The target is a Cro/Cl family transcriptional regulator from Enterobacterales.

Target sequence: MLKKTVINYFGGTVATAKVLNVSKSTVSLWEEVIPWKYALLIEKLTQKKLMLDVNLYQNKTIRTLKNNSI

Starting binder sequence: SLRDRRLIREAIRLFLEAWRLHKAGDTKGVRETLKEMVEVLPKMESDRVREKFFLEAMNEAKNDPEMEDFLRELMAEALEIIEAQQ

Modelled complex:
Amino acid sequence: MLKKTVINYFGGTVATAKVLNVSKSTVSLWEEVIPWKYALLIEKLTQKKLMLDVNLYQNKTIRTLKNNSI
Amino acid sequence: SLRDRRLIREAIRLFLEAWRLHKAGDTKGVRETLKEMVEVLPKMESDRVREKFFLEAMNEAKNDPEMEDFLRELMAEALEIIEAQQ
């Protein structure tokens, strides 16, 4: 789930932070792909109007986990 | 850690059990399993370990859209319950 998509959907960083009950700085510090847990919460909150794209997380996180000794 | 790996395995077992109960139409059993998952997930060291569990569970649901959707909803509900307890 892209940060730009989320910010556009809720109408800004402050509005997004309010919906998630987190600080403005929490949302402001997000990179291009938002944390997986917020993506799942937003997916449920928006009734799947926004959805977690697993490909954004699997390609990055699976490679990282495999390269790090688990 | 070894503790986190055991917790991931337990969370995977709980997910697979919840899926089996869901297919059987046992909504009460799914809710009881969700309660167990809400107890297991916070014991993991970090959100990175919980992400590893989630991605491993997504792999279990590979090529099964109903199972994938069930996982997404189960995990979102568990995360909401955990957050409300803080």

All structures and binding effects described here were predicted by computation, and none was measured.

## Variant 1: positions 47 and 69

D47->Y/D69->H was predicted to be very harmful. In the starting binder, D47 on helix 3 hydrogen-bonded to the backbone of target W36 and formed a salt bridge with target K37, while D69 on helix 4 paired with target K48. Both negative charges were removed, and the variant could not be placed reliably on the target.

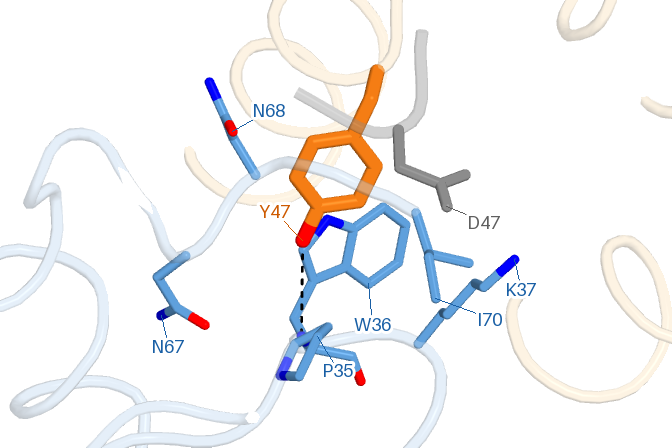
D47->Y near target W36 and K37, with the old side chain gray, the new one orange and target residues blue. Each close-up shows one of several predicted models, with close polar atoms joined by dashes; a bond that most other predictions lack is treated as absent in the text.

## Variant 2: position 77

E77->D was predicted to be helpful and became the current lead. On helix 4, the glutamate had only grazed target K44, whereas the aspartate formed a salt bridge with it. The shorter side chain probably held the same charge in a better position for the lysine.

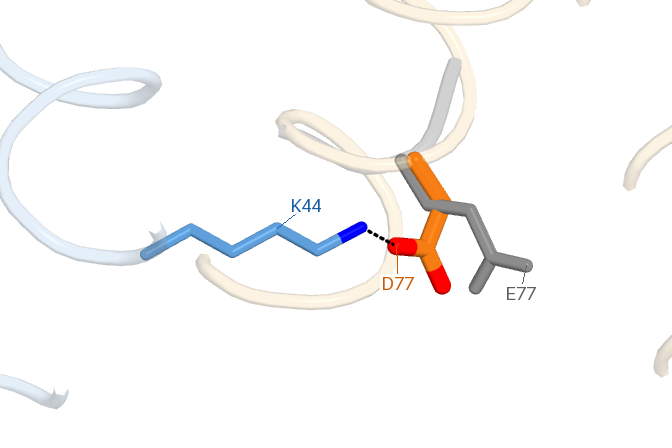
E77->D beside target K44.

## Variant 3: positions 72 and 77

The prediction for R72->V/D77->Y was very harmful. R72, on helix 4, had lain against target L40, paired with target E43 and hydrogen-bonded to the backbone of target L52. Valine could supply neither polar interaction, and tyrosine lacked the charge for D77's salt bridge. No dependable binding arrangement emerged.

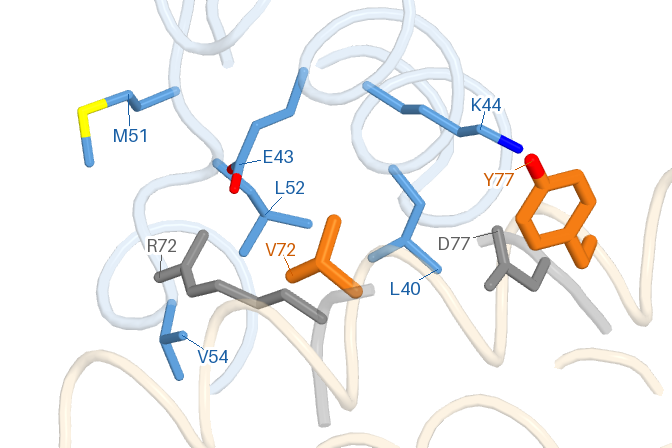
R72->V/D77->Y with target L40, E43, K44 and L52.

## Variant 4: positions 73 and 80

E73->W/E80->W, both on helix 4, was also predicted to be very harmful. E73 had merely brushed target K48, and W73 found no stable partner. W80 rested on target L41 but gave up the salt bridge to target K44, while binder M75 lost touch with target L40. The bulky rings may have disturbed the seating of the helix.

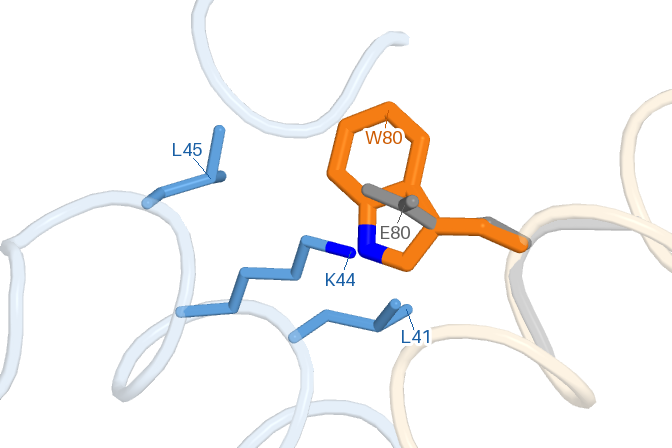
E80->W near target L41 and K44.

## Variant 5: positions 50 and 55

On helix 3, R50->L/L55->Y was predicted to be strongly harmful. R50 had packed against target W36, and L55 against target Y57. With no trustworthy model of the complex, it remained unclear whether losing the long arginine or enlarging the leucine mattered more.

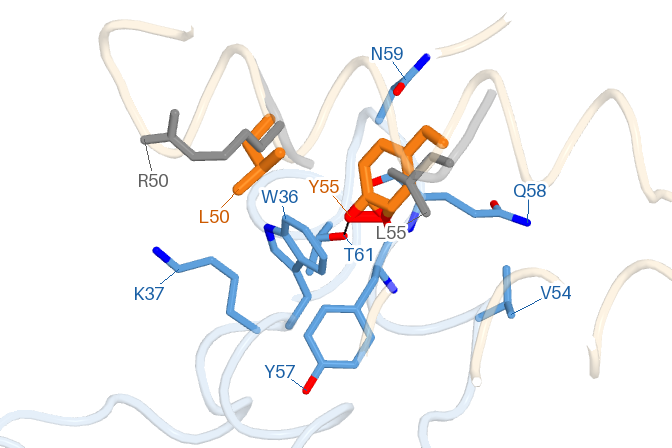
R50->L/L55->Y near target W36 and Y57.

## Variant 6: position 85

Q85->A was predicted to be harmless, and the current lead was retained. At the end of helix 4, neither glutamine nor alanine made lasting contact with the target.

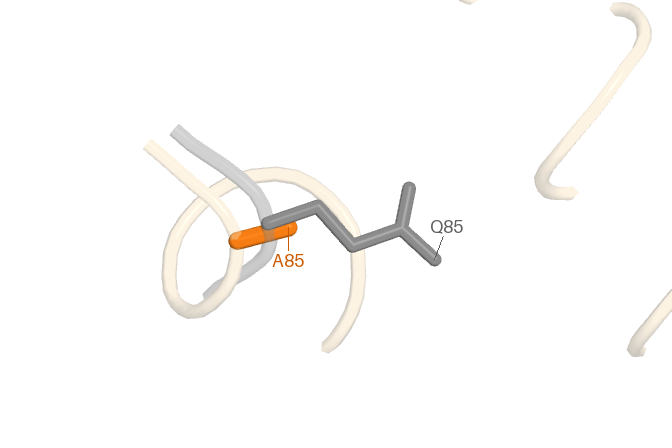
Q85->A, with no target residue close enough to be drawn.

## Variant 7: positions 51 and 77

E51->L/D77->Q came out as harmless in the prediction but was not adopted. On helix 3, leucine leaned on target W36 as glutamate had. Q77 lost the salt bridge to target K44, and binder L79 left target L40. However, binder E73 now paired with that lysine, which may have compensated.

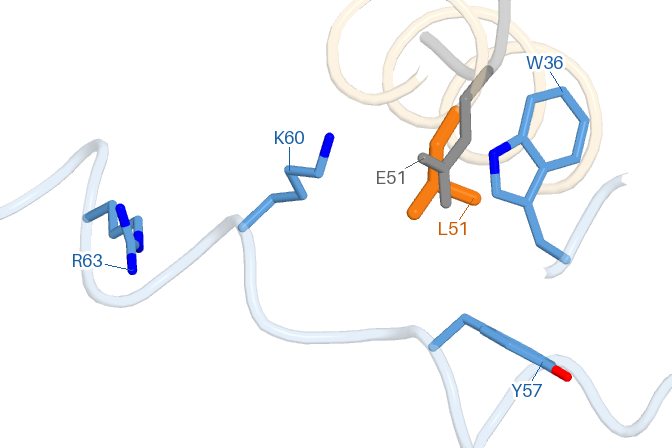
E51->L near target W36 and Y57.

## Variant 8: positions 50 and 80

R50->K/E80->K was predicted to be harmful. K50 still touched target W36, but K80 only skimmed target L41, and a positive charge replaced an acidic partner of target K44. Binder E73 again took up that lysine, and L79 again left target L40. Charge repulsion was a plausible cost, although its effect was not isolated.

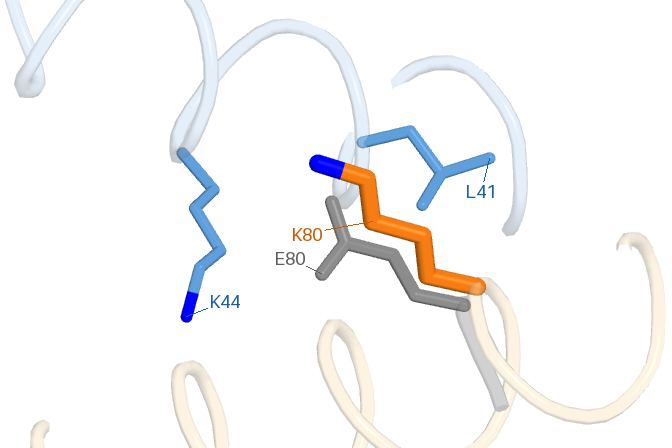
E80->K near target L41 and K44.

## Variant 9: positions 50 and 77

A harmful effect was predicted for R50->K/D77->E. Restoring glutamate removed position 77's salt bridge to target K44, and binder L79 slipped off target L40. K50 stayed against target W36. Undoing the earlier gain could have explained the decline without any cost from the lysine.

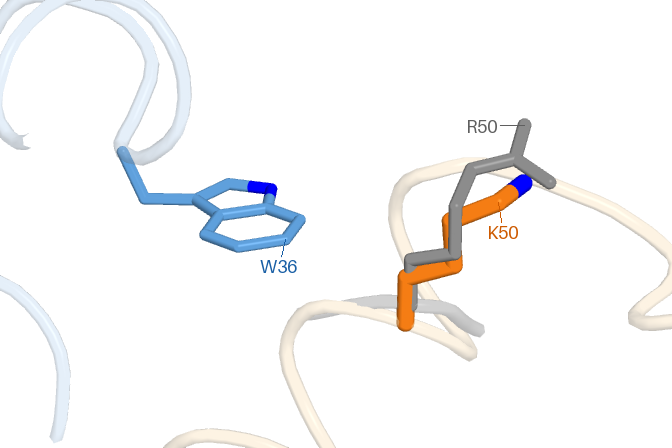
R50->K beside target W36.

## Variant 10: positions 51 and 69

E51->I/D69->P was predicted to be severely harmful. E51 had rested on target W36 and D69 had paired with target K48, but the variant had no reliable placement. Proline removed a charge and, lacking a backbone amide hydrogen, may also have distorted helix 4.

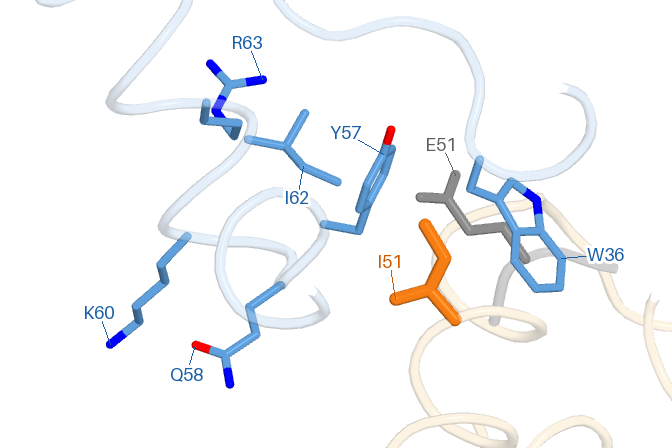
E51->I near target W36 and Y57.

## Variant 11: position 79

The single mutation L79->F on helix 4 was predicted to be very harmful. Phenylalanine met the same target residues as leucine: W36, K37 and L40. Elsewhere, binder E83 gained a salt bridge to target K37, while binder D47 and M75 lost their packing on target K37 and L40, respectively. The rigid ring may have fitted poorly, though the contacts alone did not explain so large a decline.

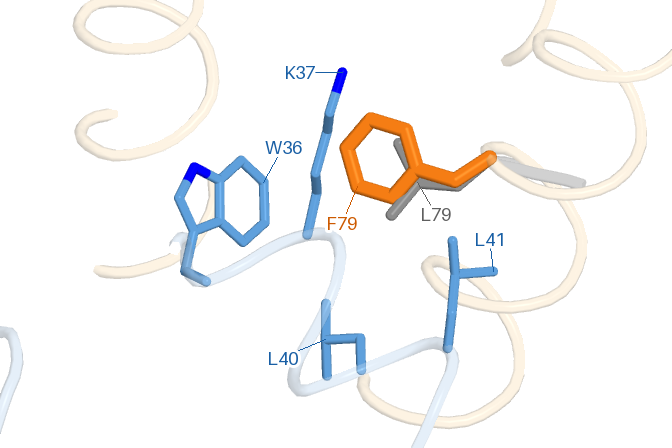
L79->F among target W36, K37, L40 and L41.

## Variant 12: positions 79 and 80

L79->I/E80->I was predicted to be helpful, and it became the current lead. I79 kept leucine's contacts and also reached target L41. I80 packed against target L41 and K44, whose salt bridge passed from position 80 to binder E73. The changes at binder D47, M75 and E83 seen in variant 11 recurred, so they were unlikely to explain either outcome. Together, the isoleucines probably gave target L41 a better nonpolar cover.

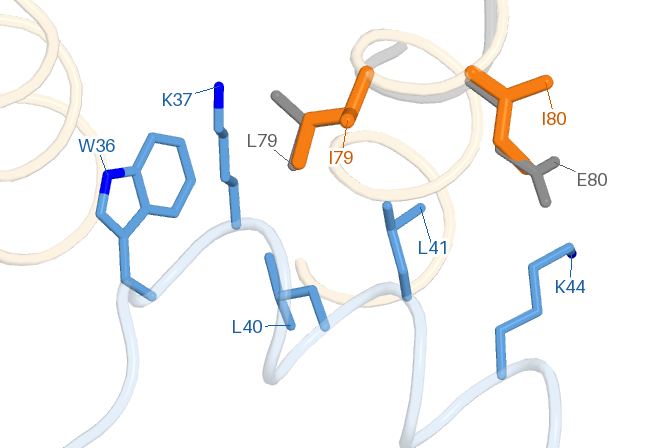
L79->I/E80->I with target W36, K37, L40, L41 and K44.

## Variant 13: positions 48 and 72

R48->T/R72->M was predicted to be very harmful. Binder position 48, on helix 3, had no lasting target contact in either form. M72 packed against target L40 and L52 but lost arginine's salt bridge and backbone hydrogen bond, and binder I79 left target L40. Nonpolar packing apparently could not replace those polar bonds.

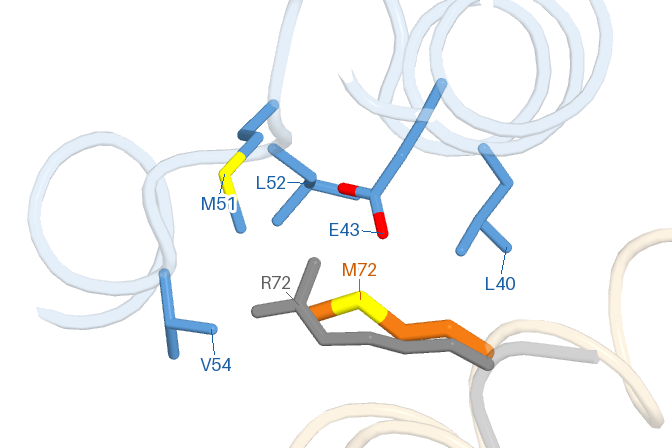
R72->M near target L40, E43 and L52.

## Variant 14: positions 51 and 58

For E51->Y/M58->P, both on helix 3, the predicted effect was strongly harmful. Y51 touched target Y57 as well as W36, but P58 abandoned target V54. Binder F54, L55 and I79 lost contact with target W36, Y57 and L40, respectively, although M75 regained target L40. Either a proline kink or crowding by tyrosine could have shifted the helix.

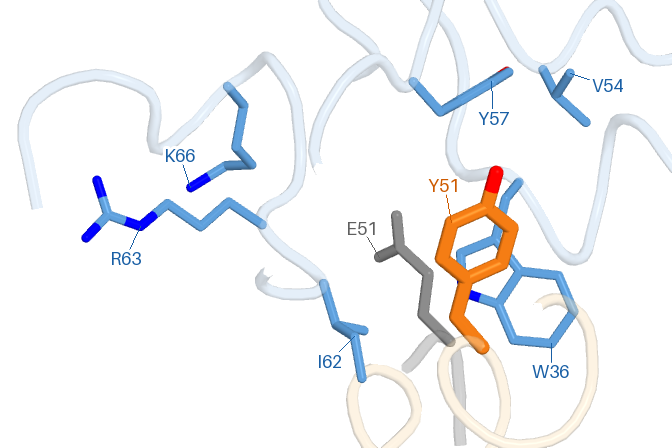
E51->Y near target W36, V54 and Y57.

## Variant 15: position 54

F54->Y, on helix 3, was predicted to be very harmful. Both rings packed against target W36, L40 and L52, so the contacts offered no explanation. The added hydroxyl may have been buried in this hydrophobic patch without a hydrogen-bond partner.

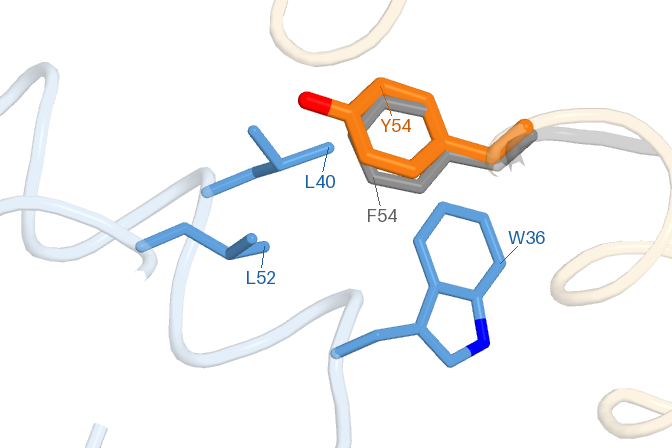
F54->Y among target W36, L40 and L52.

## Variant 16: positions 47 and 69

D47->N/D69->G was predicted to be harmful. The salt bridges to target K37 and K48 both disappeared: N47 only grazed target W36, and G69 made no stable contact. Binder R50 also came away from target W36. As in variant 1, the acids seemed to matter, but their contributions could not be separated.

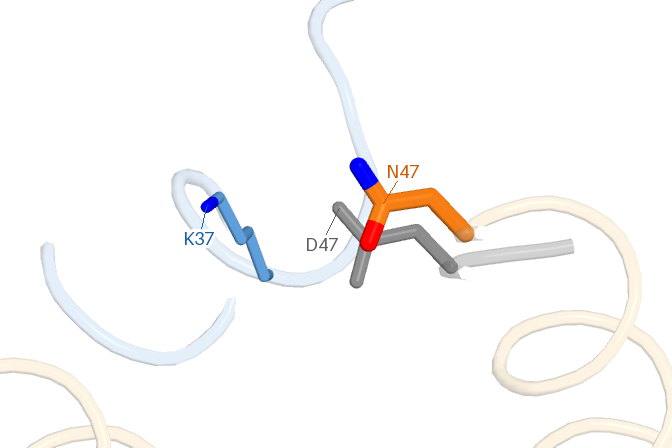
D47->N beside target K37.

## Variant 17: position 4

A harmless outcome was predicted for D4->N, leaving the current lead in place. This helix 1 position had no persistent target contact with or without its charge.

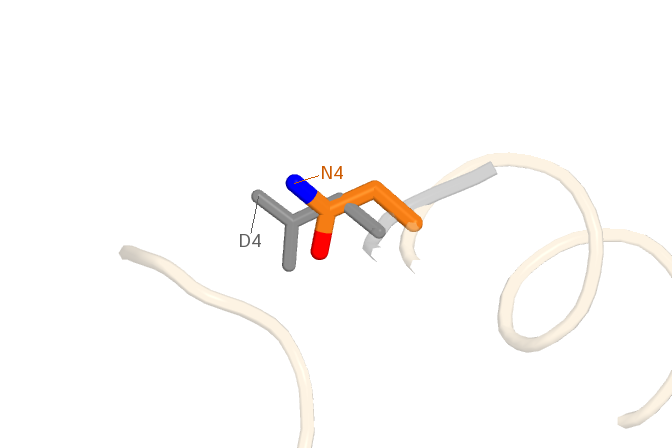
D4->N, with no target residue near enough to be shown.

## Variant 18: positions 51 and 72

E51->W/R72->L was predicted to be severely harmful. W51 spread across target W36, L52, V54 and Y57, while binder F54, L55 and M58 lost their respective contacts with target W36, Y57 and V54. The tryptophan seemed to displace its neighbors. Meanwhile, L72 barely reached target L40 and E43 and made none of arginine's polar bonds.

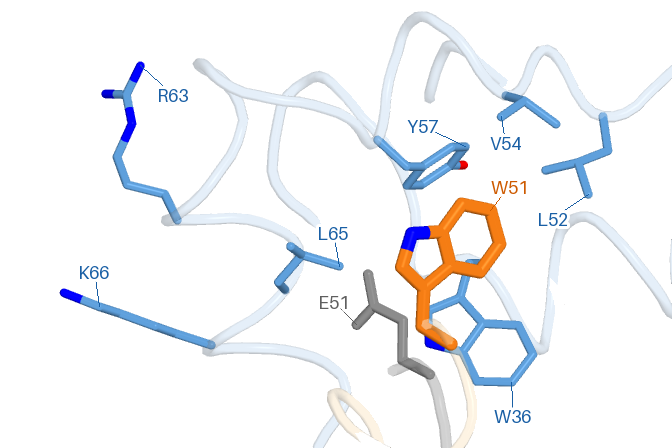
E51->W among target W36, L52, V54 and Y57.

## Variant 19: positions 42 and 83

P42->L/E83->M was predicted to be helpful and became the current lead. On helix 4, M83 traded a salt bridge with target K37 for packing against target Y38 and L41, and binder D47 again nestled against that lysine. Position 42 made no lasting target contact either way, though replacing proline may have steadied helix 2. Either mutation could have contributed.

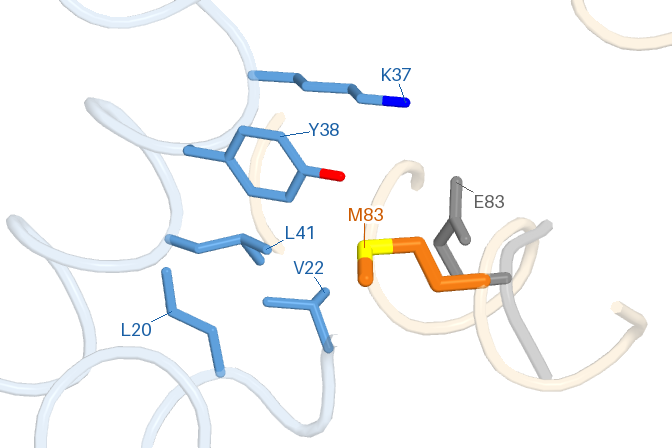
E83->M near target K37, Y38 and L41.

## What the target favored

The best design, variant 19, carried P42->L/E77->D/L79->I/E80->I/E83->M. It was predicted to bind far better than the starting binder, with a confidently modelled interface.

Final binder sequence: SLRDRRLIREAIRLFLEAWRLHKAGDTKGVRETLKEMVEVLLKMESDRVREKFFLEAMNEAKNDPEMEDFLRELMADAIIIIMAQQ

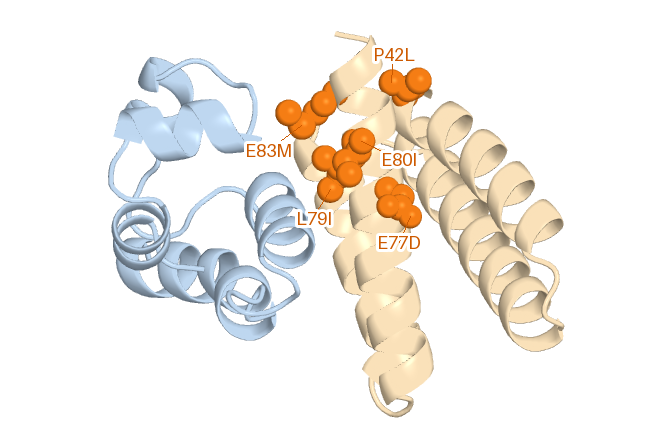
The final complex, with the target pale blue, the binder pale orange and side chains that differ from the start as orange spheres.

The predictions favored a nonpolar core on binder helices 3 and 4. F54 and M75 covered target W36 and L40, L55 and M58 met target Y57 and V54, and I79, I80 and M83 gathered around target L41. Binder R50 and E51 also rested on target W36.

Around this core, they favored complementary charges: binder D47 for target K37, D69 for target K48, and E73 and D77 for target K44. Binder R72 combined packing with polar bonds to target E43 and the L52 backbone, and every variant replacing it fared much worse, though always with another mutation present.

The clearest things to avoid in the binder were tyrosine at 54 and phenylalanine at 79. Paired mutations also argued, less directly, against large aromatics at 51, tryptophan or lysine at 80, proline in the interface helices, and removal of the acids at 47 and 69.